# Substitutions in a minibinder against a bacterial proline-tRNA ligase domain

The target was a bacterial proline-tRNA ligase class II C-terminal domain-containing protein.

Target sequence: MQNNMLTNASDFLNANIFTVESYEDFKIKINDGGFVKCGWDGTEETEKNIKKDTNATIRCIPFNQDNSSKINCIYSKKNAKHEVIFAKAY

Starting binder sequence: NNLNEPLSKKDKEMLRLLYQILMMHIPPDGPEKRKRIEKLDKKAYELLSDKNEDATKKQVVDVFRELIPLVDDPDAPGVKLVQEVLSQN

Predicted complex (target, then binder):
């Protein structure tokens, strides 16, 4: 039974978190009410600009950050400091 | 199911996923909520870190119970999944 809970959690995340390649696609997916995993340069400026544009906020920094060094910030295009999950605040 | 024993690797893996699901549903609305989220997030990160060999399931469940009232939709499927797991403890 415990293994089913791990699989259920993993399946939920895989089905509900999307990745995008551009800030334009980020804005579309966020506006649709999705959860988006992408790079963030770690700056408050970027966080504030994204909130102003989309009303999205950072919800968490996943424990696995192996991918963060391989991607750019979705907004600034600088190297990402973290891979994070955004969702629209209402 | 001993809440006071150190977390197994599998327990830690499962709780990390459930924590991520829960936090996805908690918008940081306002300075007081943001401050509370930051404290709880730091605690969860410390408890679920690979470096922490002494963390217990009870400690993590206690953090989850403080986070659940902060969700924006308690009926969301992800929130219900987390609550179902907690009800077994």
């Amino acid at each position: 039974m415990q293994n089913n809970m791990l699989t259920n959690a993993s399946d939920f995340l895989n089905a509900n978190i999307f990745t995008v390649e551009s800030y334009e696609d980020f804005k579309i997916k966020i506006n649709d009410g999705g959860f988006v995993k992408c790079g963030w340069d770690g700056t408050e400026e970027t966080e504030k600009n994204i909130k102003k544009d989309t009303n999205a906020t950072i919800r968490c920094i996943p424990f696995n950050q192996d991918n963060s060094s391989k991607i750019n910030c979705i907004y600034s295009k600088k190297n990402a400091k973290h891979e994070v999950i955004f969702a629209k605040a209402y | 199911n001993n809440l006071n024993e150190p977390l197994s690797k599998k327990d830690k893996e499962m709780l990390r996923l459930l924590y991520q699901i829960l936090m996805m549903h908690i918008p940081p609305d306002g300075p007081e909520k943001r401050k509370r989220i930051e404290k709880l997030d730091k605690k969860a990160y410390e408890l679920l870190s690979d470096k922490n060999e002494d963390a217990t399931k009870k400690q993590v469940v206690d953090v989850f119970r403080e986070l659940i009232p902060l969700v924006d939709d308690p009926d969301a499927p992800g929130v219900k999944l987390v609550q179902e797991v907690l009800s077994q403890n």

All structures and outcomes described here are predictions from a structural model and have not been checked by experiment.

## 1. Mutant L48W

L48W sharply reduced predicted binding relative to the starting design, which served as the first reference. L48, in the binder's second helix, lay against target F63, and tryptophan did the same without finding a new partner. Elsewhere, binder P27 gained contact with target R59, while binder L18 lost target A9. The bulky indole may have shifted the fit, but these small changes did not account well for so large a drop.

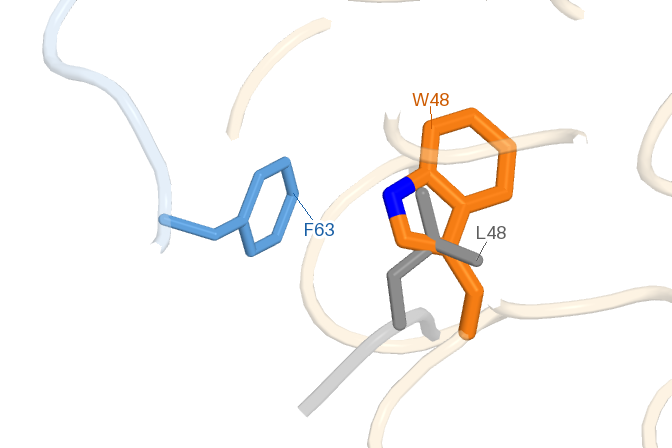
L48W beside target F63, with the old side chain in gray, the new one in orange and target residues in blue. Here and below, any dashes link polar atoms that lie close in one sampled model; a bond that most other predictions lack is treated as absent in the text.

## 2. Mutant P27A+P28F+L81V

With P27A+P28F+L81V, computed binding went down steeply. In the loop after the binder's first helix, A27 only grazed the target strand from T57 to C60. Binder P28 had rested on target T57, whereas F28 lay against C60 and formed a hydrogen bond with I58, backbone to backbone. In the fourth helix, the shorter V81 gave up the leucine's contact with target N8.

Binder D72 gained a salt bridge to target R59, but binder M24 lost its backbone hydrogen bond to that residue, and binder L18 and Q20 lost target A9 and I85, respectively. Removing both prolines may have loosened the loop, although no single substitution could be blamed.

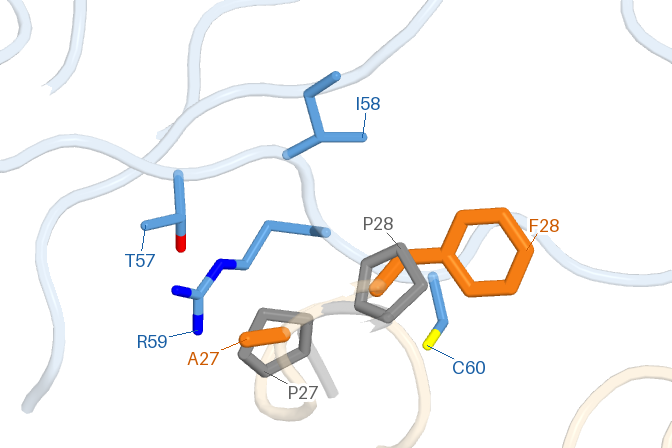
P27A and P28F near target T57, I58, R59 and C60, with the old binder superimposed on the new pose.

## 3. Mutant Q20K+I21S+Q88E

The mutant Q20K+I21S+Q88E was far less likely to bind, by the model, which could not place it reliably on the target. In the reference, Q20 in the binder's first helix touched target L13, P62 and I85, and its neighbor I21 sat against target A9, F12 and L13. Binder Q88, in the fourth helix, only brushed target M5. Putting a charge and a small hydroxyl side chain against a largely nonpolar surface was a plausible cause, but the three substitutions could not be separated.

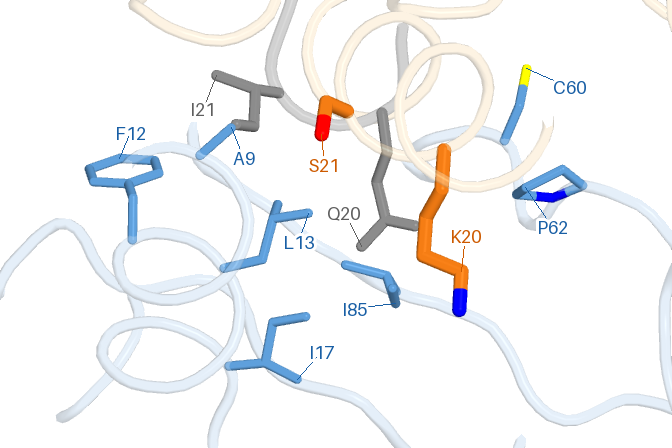
Q20K and I21S with target A9, F12, L13, I17, C60, P62 and I85.

## 4. Mutant E13M

E13M ranked lower than the reference. Glutamate and methionine at this first-helix position both leaned on target L6, so the more hydrophobic side chain brought no new partner, and binder L18 lost its contact with target A9. The contacts offered no clear reason for the decline.

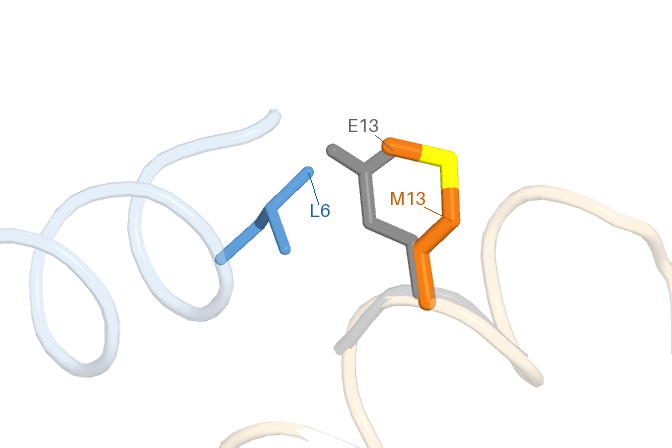
E13M next to target L6.

## 5. Mutant Q20V

Q20V was predicted to bind more weakly. Valine kept the glutamine's contacts with target L13 and P62 and added C60, but no longer reached target I85. The losses spread along the binder, with L18 parting from target A9, M24 from target L13 and P28 from target T57. A short, branched side chain may have seated the first helix less well in this background, despite its nonpolar character.

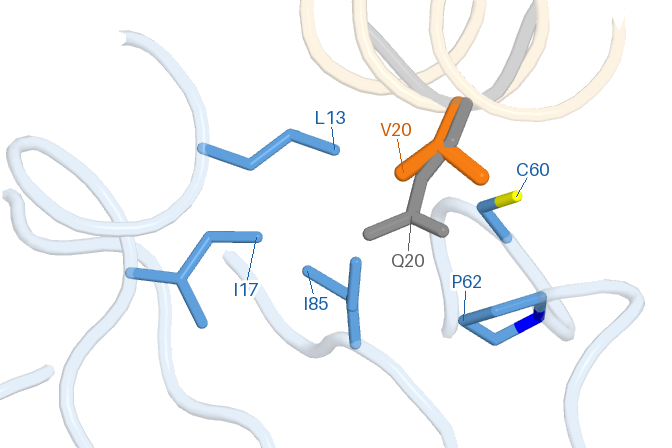
Q20V among target L13, I17, C60, P62 and I85.

## 6. Mutant M24E+P28R+L81D

M24E+P28R+L81D greatly reduced predicted binding and left no dependable model of the complex. Binder M24, late in the first helix, had nestled among target L13, I17, F35 and I85 and made a backbone hydrogen bond with R59. Binder P28 had touched target T57, and binder L81 had touched target N8. All three nonpolar side chains became charged. Burying a carboxylate in the methionine's hydrophobic site would be expected to be costly, though its share of the loss was not isolated.

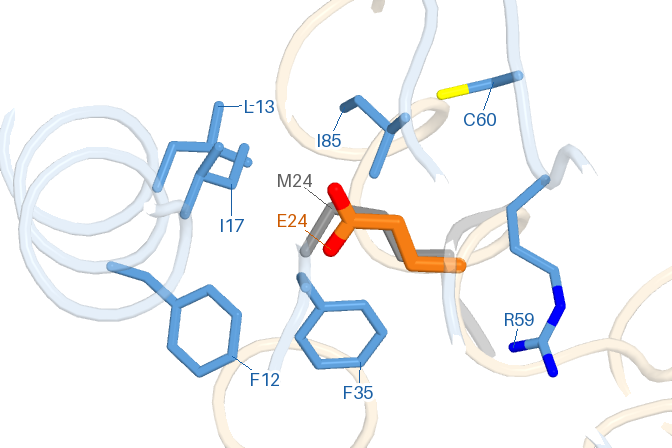
M24E, superimposed on the earlier design's pose, with target F12, L13, I17, F35, R59, C60 and I85.

## 7. Mutant I21S

I21S alone ranked far lower than the reference. Where isoleucine had fitted against target A9, F12 and L13, serine made only glancing contact with F12 and L13. Binder P77 now met target F12, and binder L81 met target A9 as binder L18 lost it, but this rearrangement did not compensate. Position 21 appeared to need hydrophobic bulk to cover this face of the target helix. The same substitution could have explained much of the loss in mutant 3.

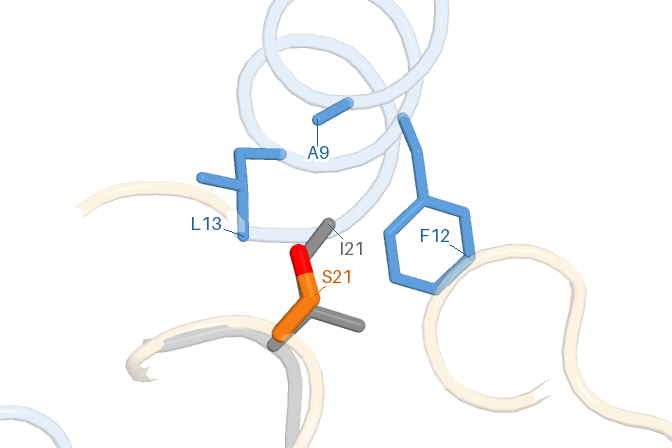
I21S facing target A9, F12 and L13.

## 8. Mutant Y45G

Computed binding went down with Y45G. The tyrosine, in the binder's second helix, had packed against target F63, which glycine scarcely reached. The hydrogen bond from binder K10 to target N3 also disappeared. Leaving F63 less covered probably contributed, and glycine's low helix propensity may have added to the cost.

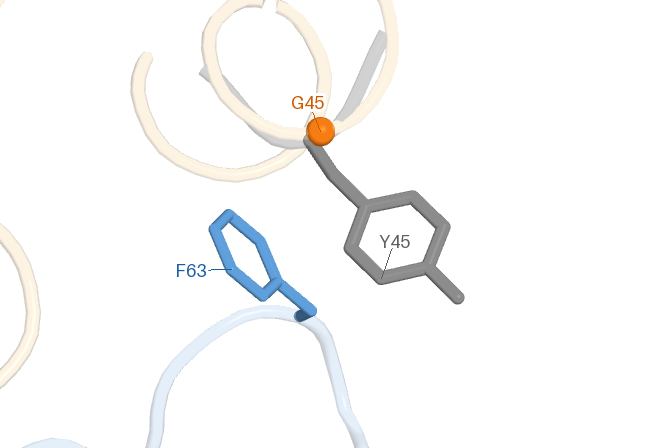
Y45G near target F63, with the old binder superimposed on the new pose.

## 9. Mutant Y45R

Y45R improved predicted binding, and this mutant became the reference. Arginine retained the tyrosine's contact with target F63, added packing against target I61 and hydrogen-bonded to the I61 backbone. Its long aliphatic stem and terminal donor group seemed well matched to a loop that offered both nonpolar side chains and accessible backbone. The bond between binder K10 and target N3 was lost here too, so that bond was evidently not essential.

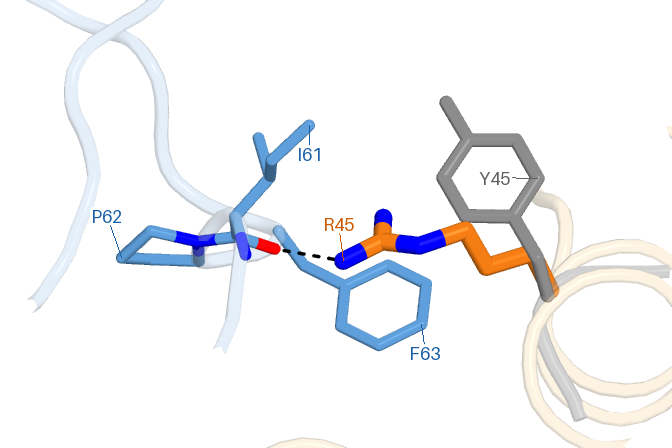
Y45R alongside target I61, P62 and F63.

## 10. Mutant R45W

R45W was less likely to bind than the new reference, by the model. Tryptophan spread over target I61, P62 and F63, but lacked the arginine's hydrogen bond to the I61 backbone. Taken with glycine and tyrosine, it suggested that position 45 benefited from covering F63, and benefited further from a polar link to the loop that extra aromatic surface could not replace.

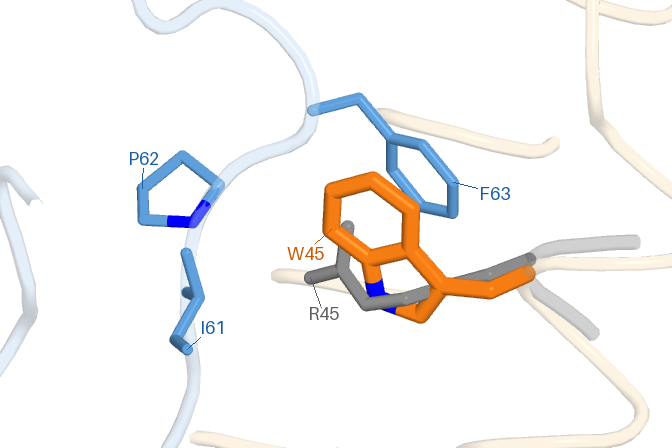
R45W against target I61, P62 and F63.

## 11. Mutant V85F

V85F was predicted to bind more tightly and was carried forward as the reference. Both side chains, in the binder's fourth helix, contacted target M5, but the aromatic ring probably gave the flexible methionine a broader surface to rest on. Binder E84 also came into contact with M5, and binder K10 gained target L6 as binder L17 lost it. Some of the benefit may have come from this adjustment around the target's N-terminal helix.

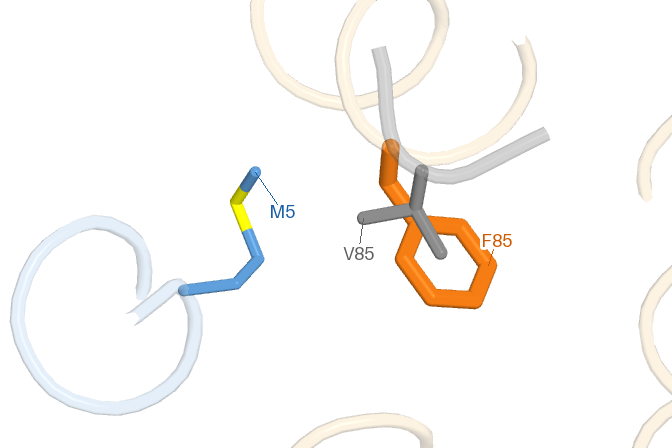
V85F beside target M5.

## 12. Mutant L17K+Q20I+M23L

L17K+Q20I+M23L raised computed binding, and all three first-helix substitutions entered the reference. Binder K17 kept the leucine's contacts with target S10 and L13 and exchanged A9 for L6. Lysine can pack through its methylene groups while leaving its charge in solvent. Binder I20 lay against target C60 and F63 instead of the glutamine's L13, P62 and I85, and binder L23 touched target C60 as the methionine had.

The gain belonged to the combination. Isoleucine's extra length over valine might have helped at position 20, but the surrounding residues also differed from those in mutant 5.

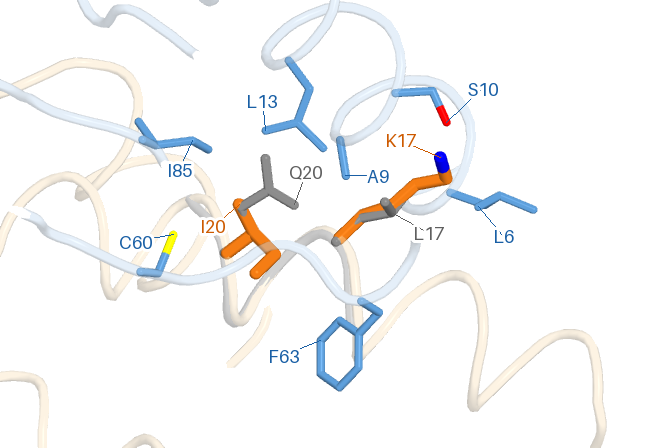
Q20I and L17K with target L6, A9, S10, L13, C60, F63 and I85.

## 13. Mutant D11E

D11E left predicted binding essentially unchanged, and the reference was kept. Neither acid at this position in the binder's first helix had a lasting contact with the target, consistent with an added methylene making little difference.

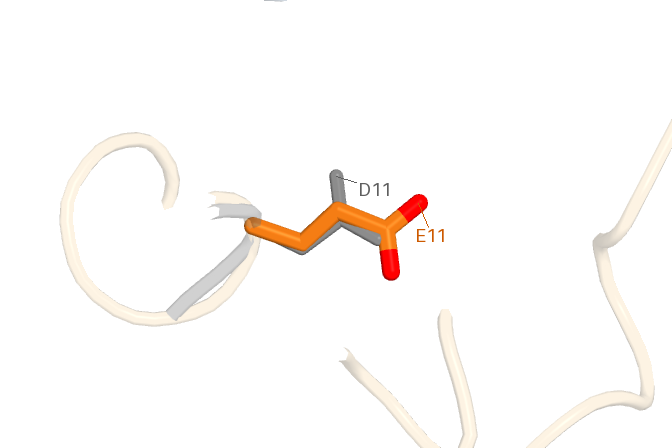
D11E, with no target residue near enough to be shown.

## 14. Mutant R16K

R16K ranked about level with the reference and was not adopted. Lysine in the binder's first helix lay against target F63, as arginine had. A long, positively charged side chain of either kind appeared to serve here, with no evident need for the guanidinium group.

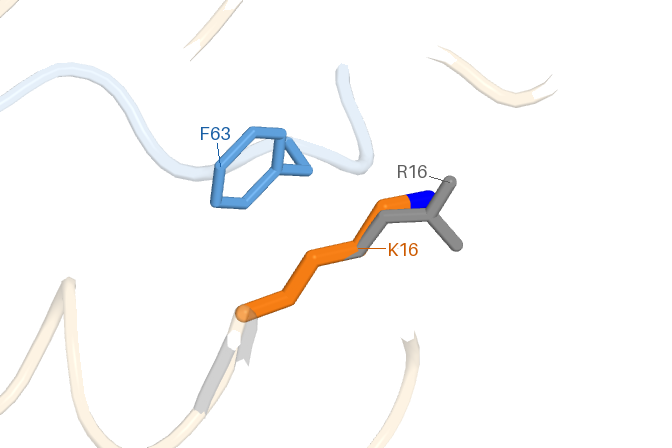
R16K next to target F63.

## 15. Mutant P27Y

Computed binding held about steady with P27Y, so the proline stayed. In the binder loop, P27 had rested on target R59. Tyrosine kept that contact, extended to target T57, K88 and A89, and hydrogen-bonded to the backbone of target N55. Binder D72 also formed a salt bridge with target R59. The wider footprint brought no net gain, perhaps because it was offset by the loss of proline's rigidity.

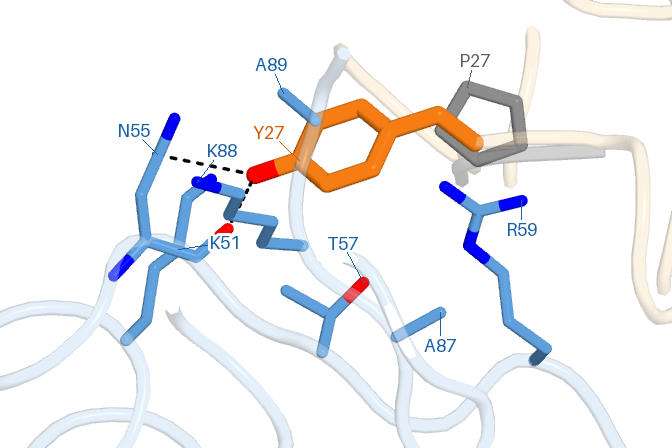
P27Y with target K51, N55, T57, R59, A87, K88 and A89.

## 16. Mutant R34K

R34K made no appreciable difference to predicted binding and was not carried forward. R34, in the binder's second helix, had formed a salt bridge with target E47, whereas lysine made no persistent contact. The ion pair seemed to contribute little, as is common when such pairs are exposed to water.

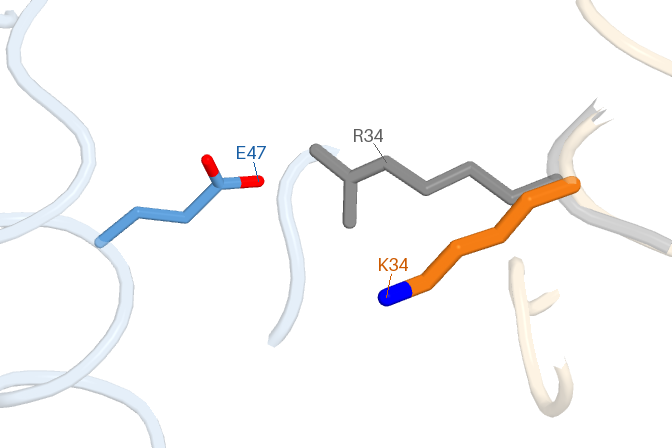
R34K near target E47.

## 17. Mutant I20E

I20E was about as likely to bind as the reference, by the model, and did not replace it. Glutamate preserved the isoleucine's contacts with target C60 and F63, added P62 and hydrogen-bonded to the F63 backbone. That bond may have offset the cost of bringing a charge into the interface. Since glutamate was tolerated here and valine had been unfavorable earlier, reach and fit seemed to matter more at position 20 than hydrophobicity alone.

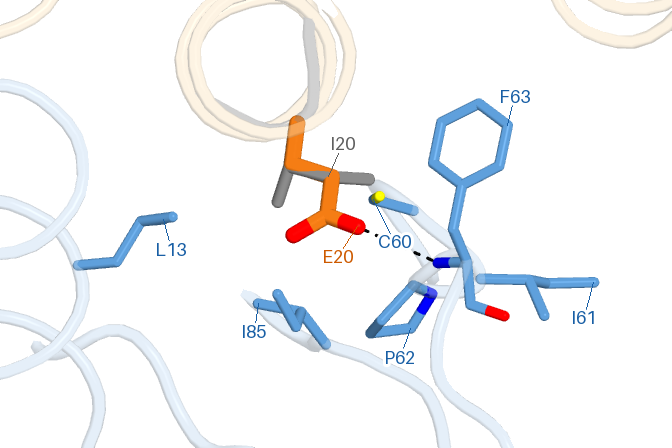
I20E among target L13, C60, I61, P62, F63 and I85.

## What the predictions favor for this target

The best design overall was mutant 12, which carried L17K+Q20I+M23L+Y45R+V85F. It ranked far higher than the starting design, and its interface was modelled with confidence.

Final binder sequence: NNLNEPLSKKDKEMLRKLYIILLMHIPPDGPEKRKRIEKLDKKARELLSDKNEDATKKQVVDVFRELIPLVDDPDAPGVKLVQEFLSQN

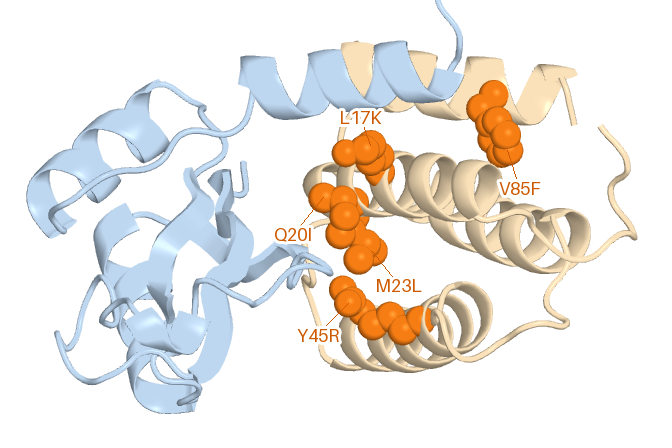
The final complex, with the target in pale blue, the binder in pale orange and the side chains that differ from the start as orange spheres.

The predictions favored a hydrophobic center on the binder's first helix, with I21 against target A9, F12 and L13, and M24 among target L13, I17, F35 and I85. The evidence for I21 was direct, whereas that for M24 came from its contacts and a combined mutant. Nearby, K17, I20 and L23 were favored as a set, and position 20 also accepted glutamate.

On one flank, binder R16, Y19, I20, R45 and L48 surrounded target F63. Arginine was the best residue tried at position 45, probably because it both packed and bonded to the target I61 backbone, and lysine was an adequate alternative at position 16. On the other flank, target M5 was better served by phenylalanine than by valine at binder position 85.

The predictions argued against a small polar residue at binder position 21, glycine at 45, tryptophan at 45 or 48, valine at 20 and methionine at 13. They also disfavored the combinations that put charges at binder positions 24, 28 and 81 or replaced both loop prolines along with L81. Peripheral contacts, such as the salt bridge to target E47 or a tyrosine's longer reach from binder position 27, counted for little in computed binding.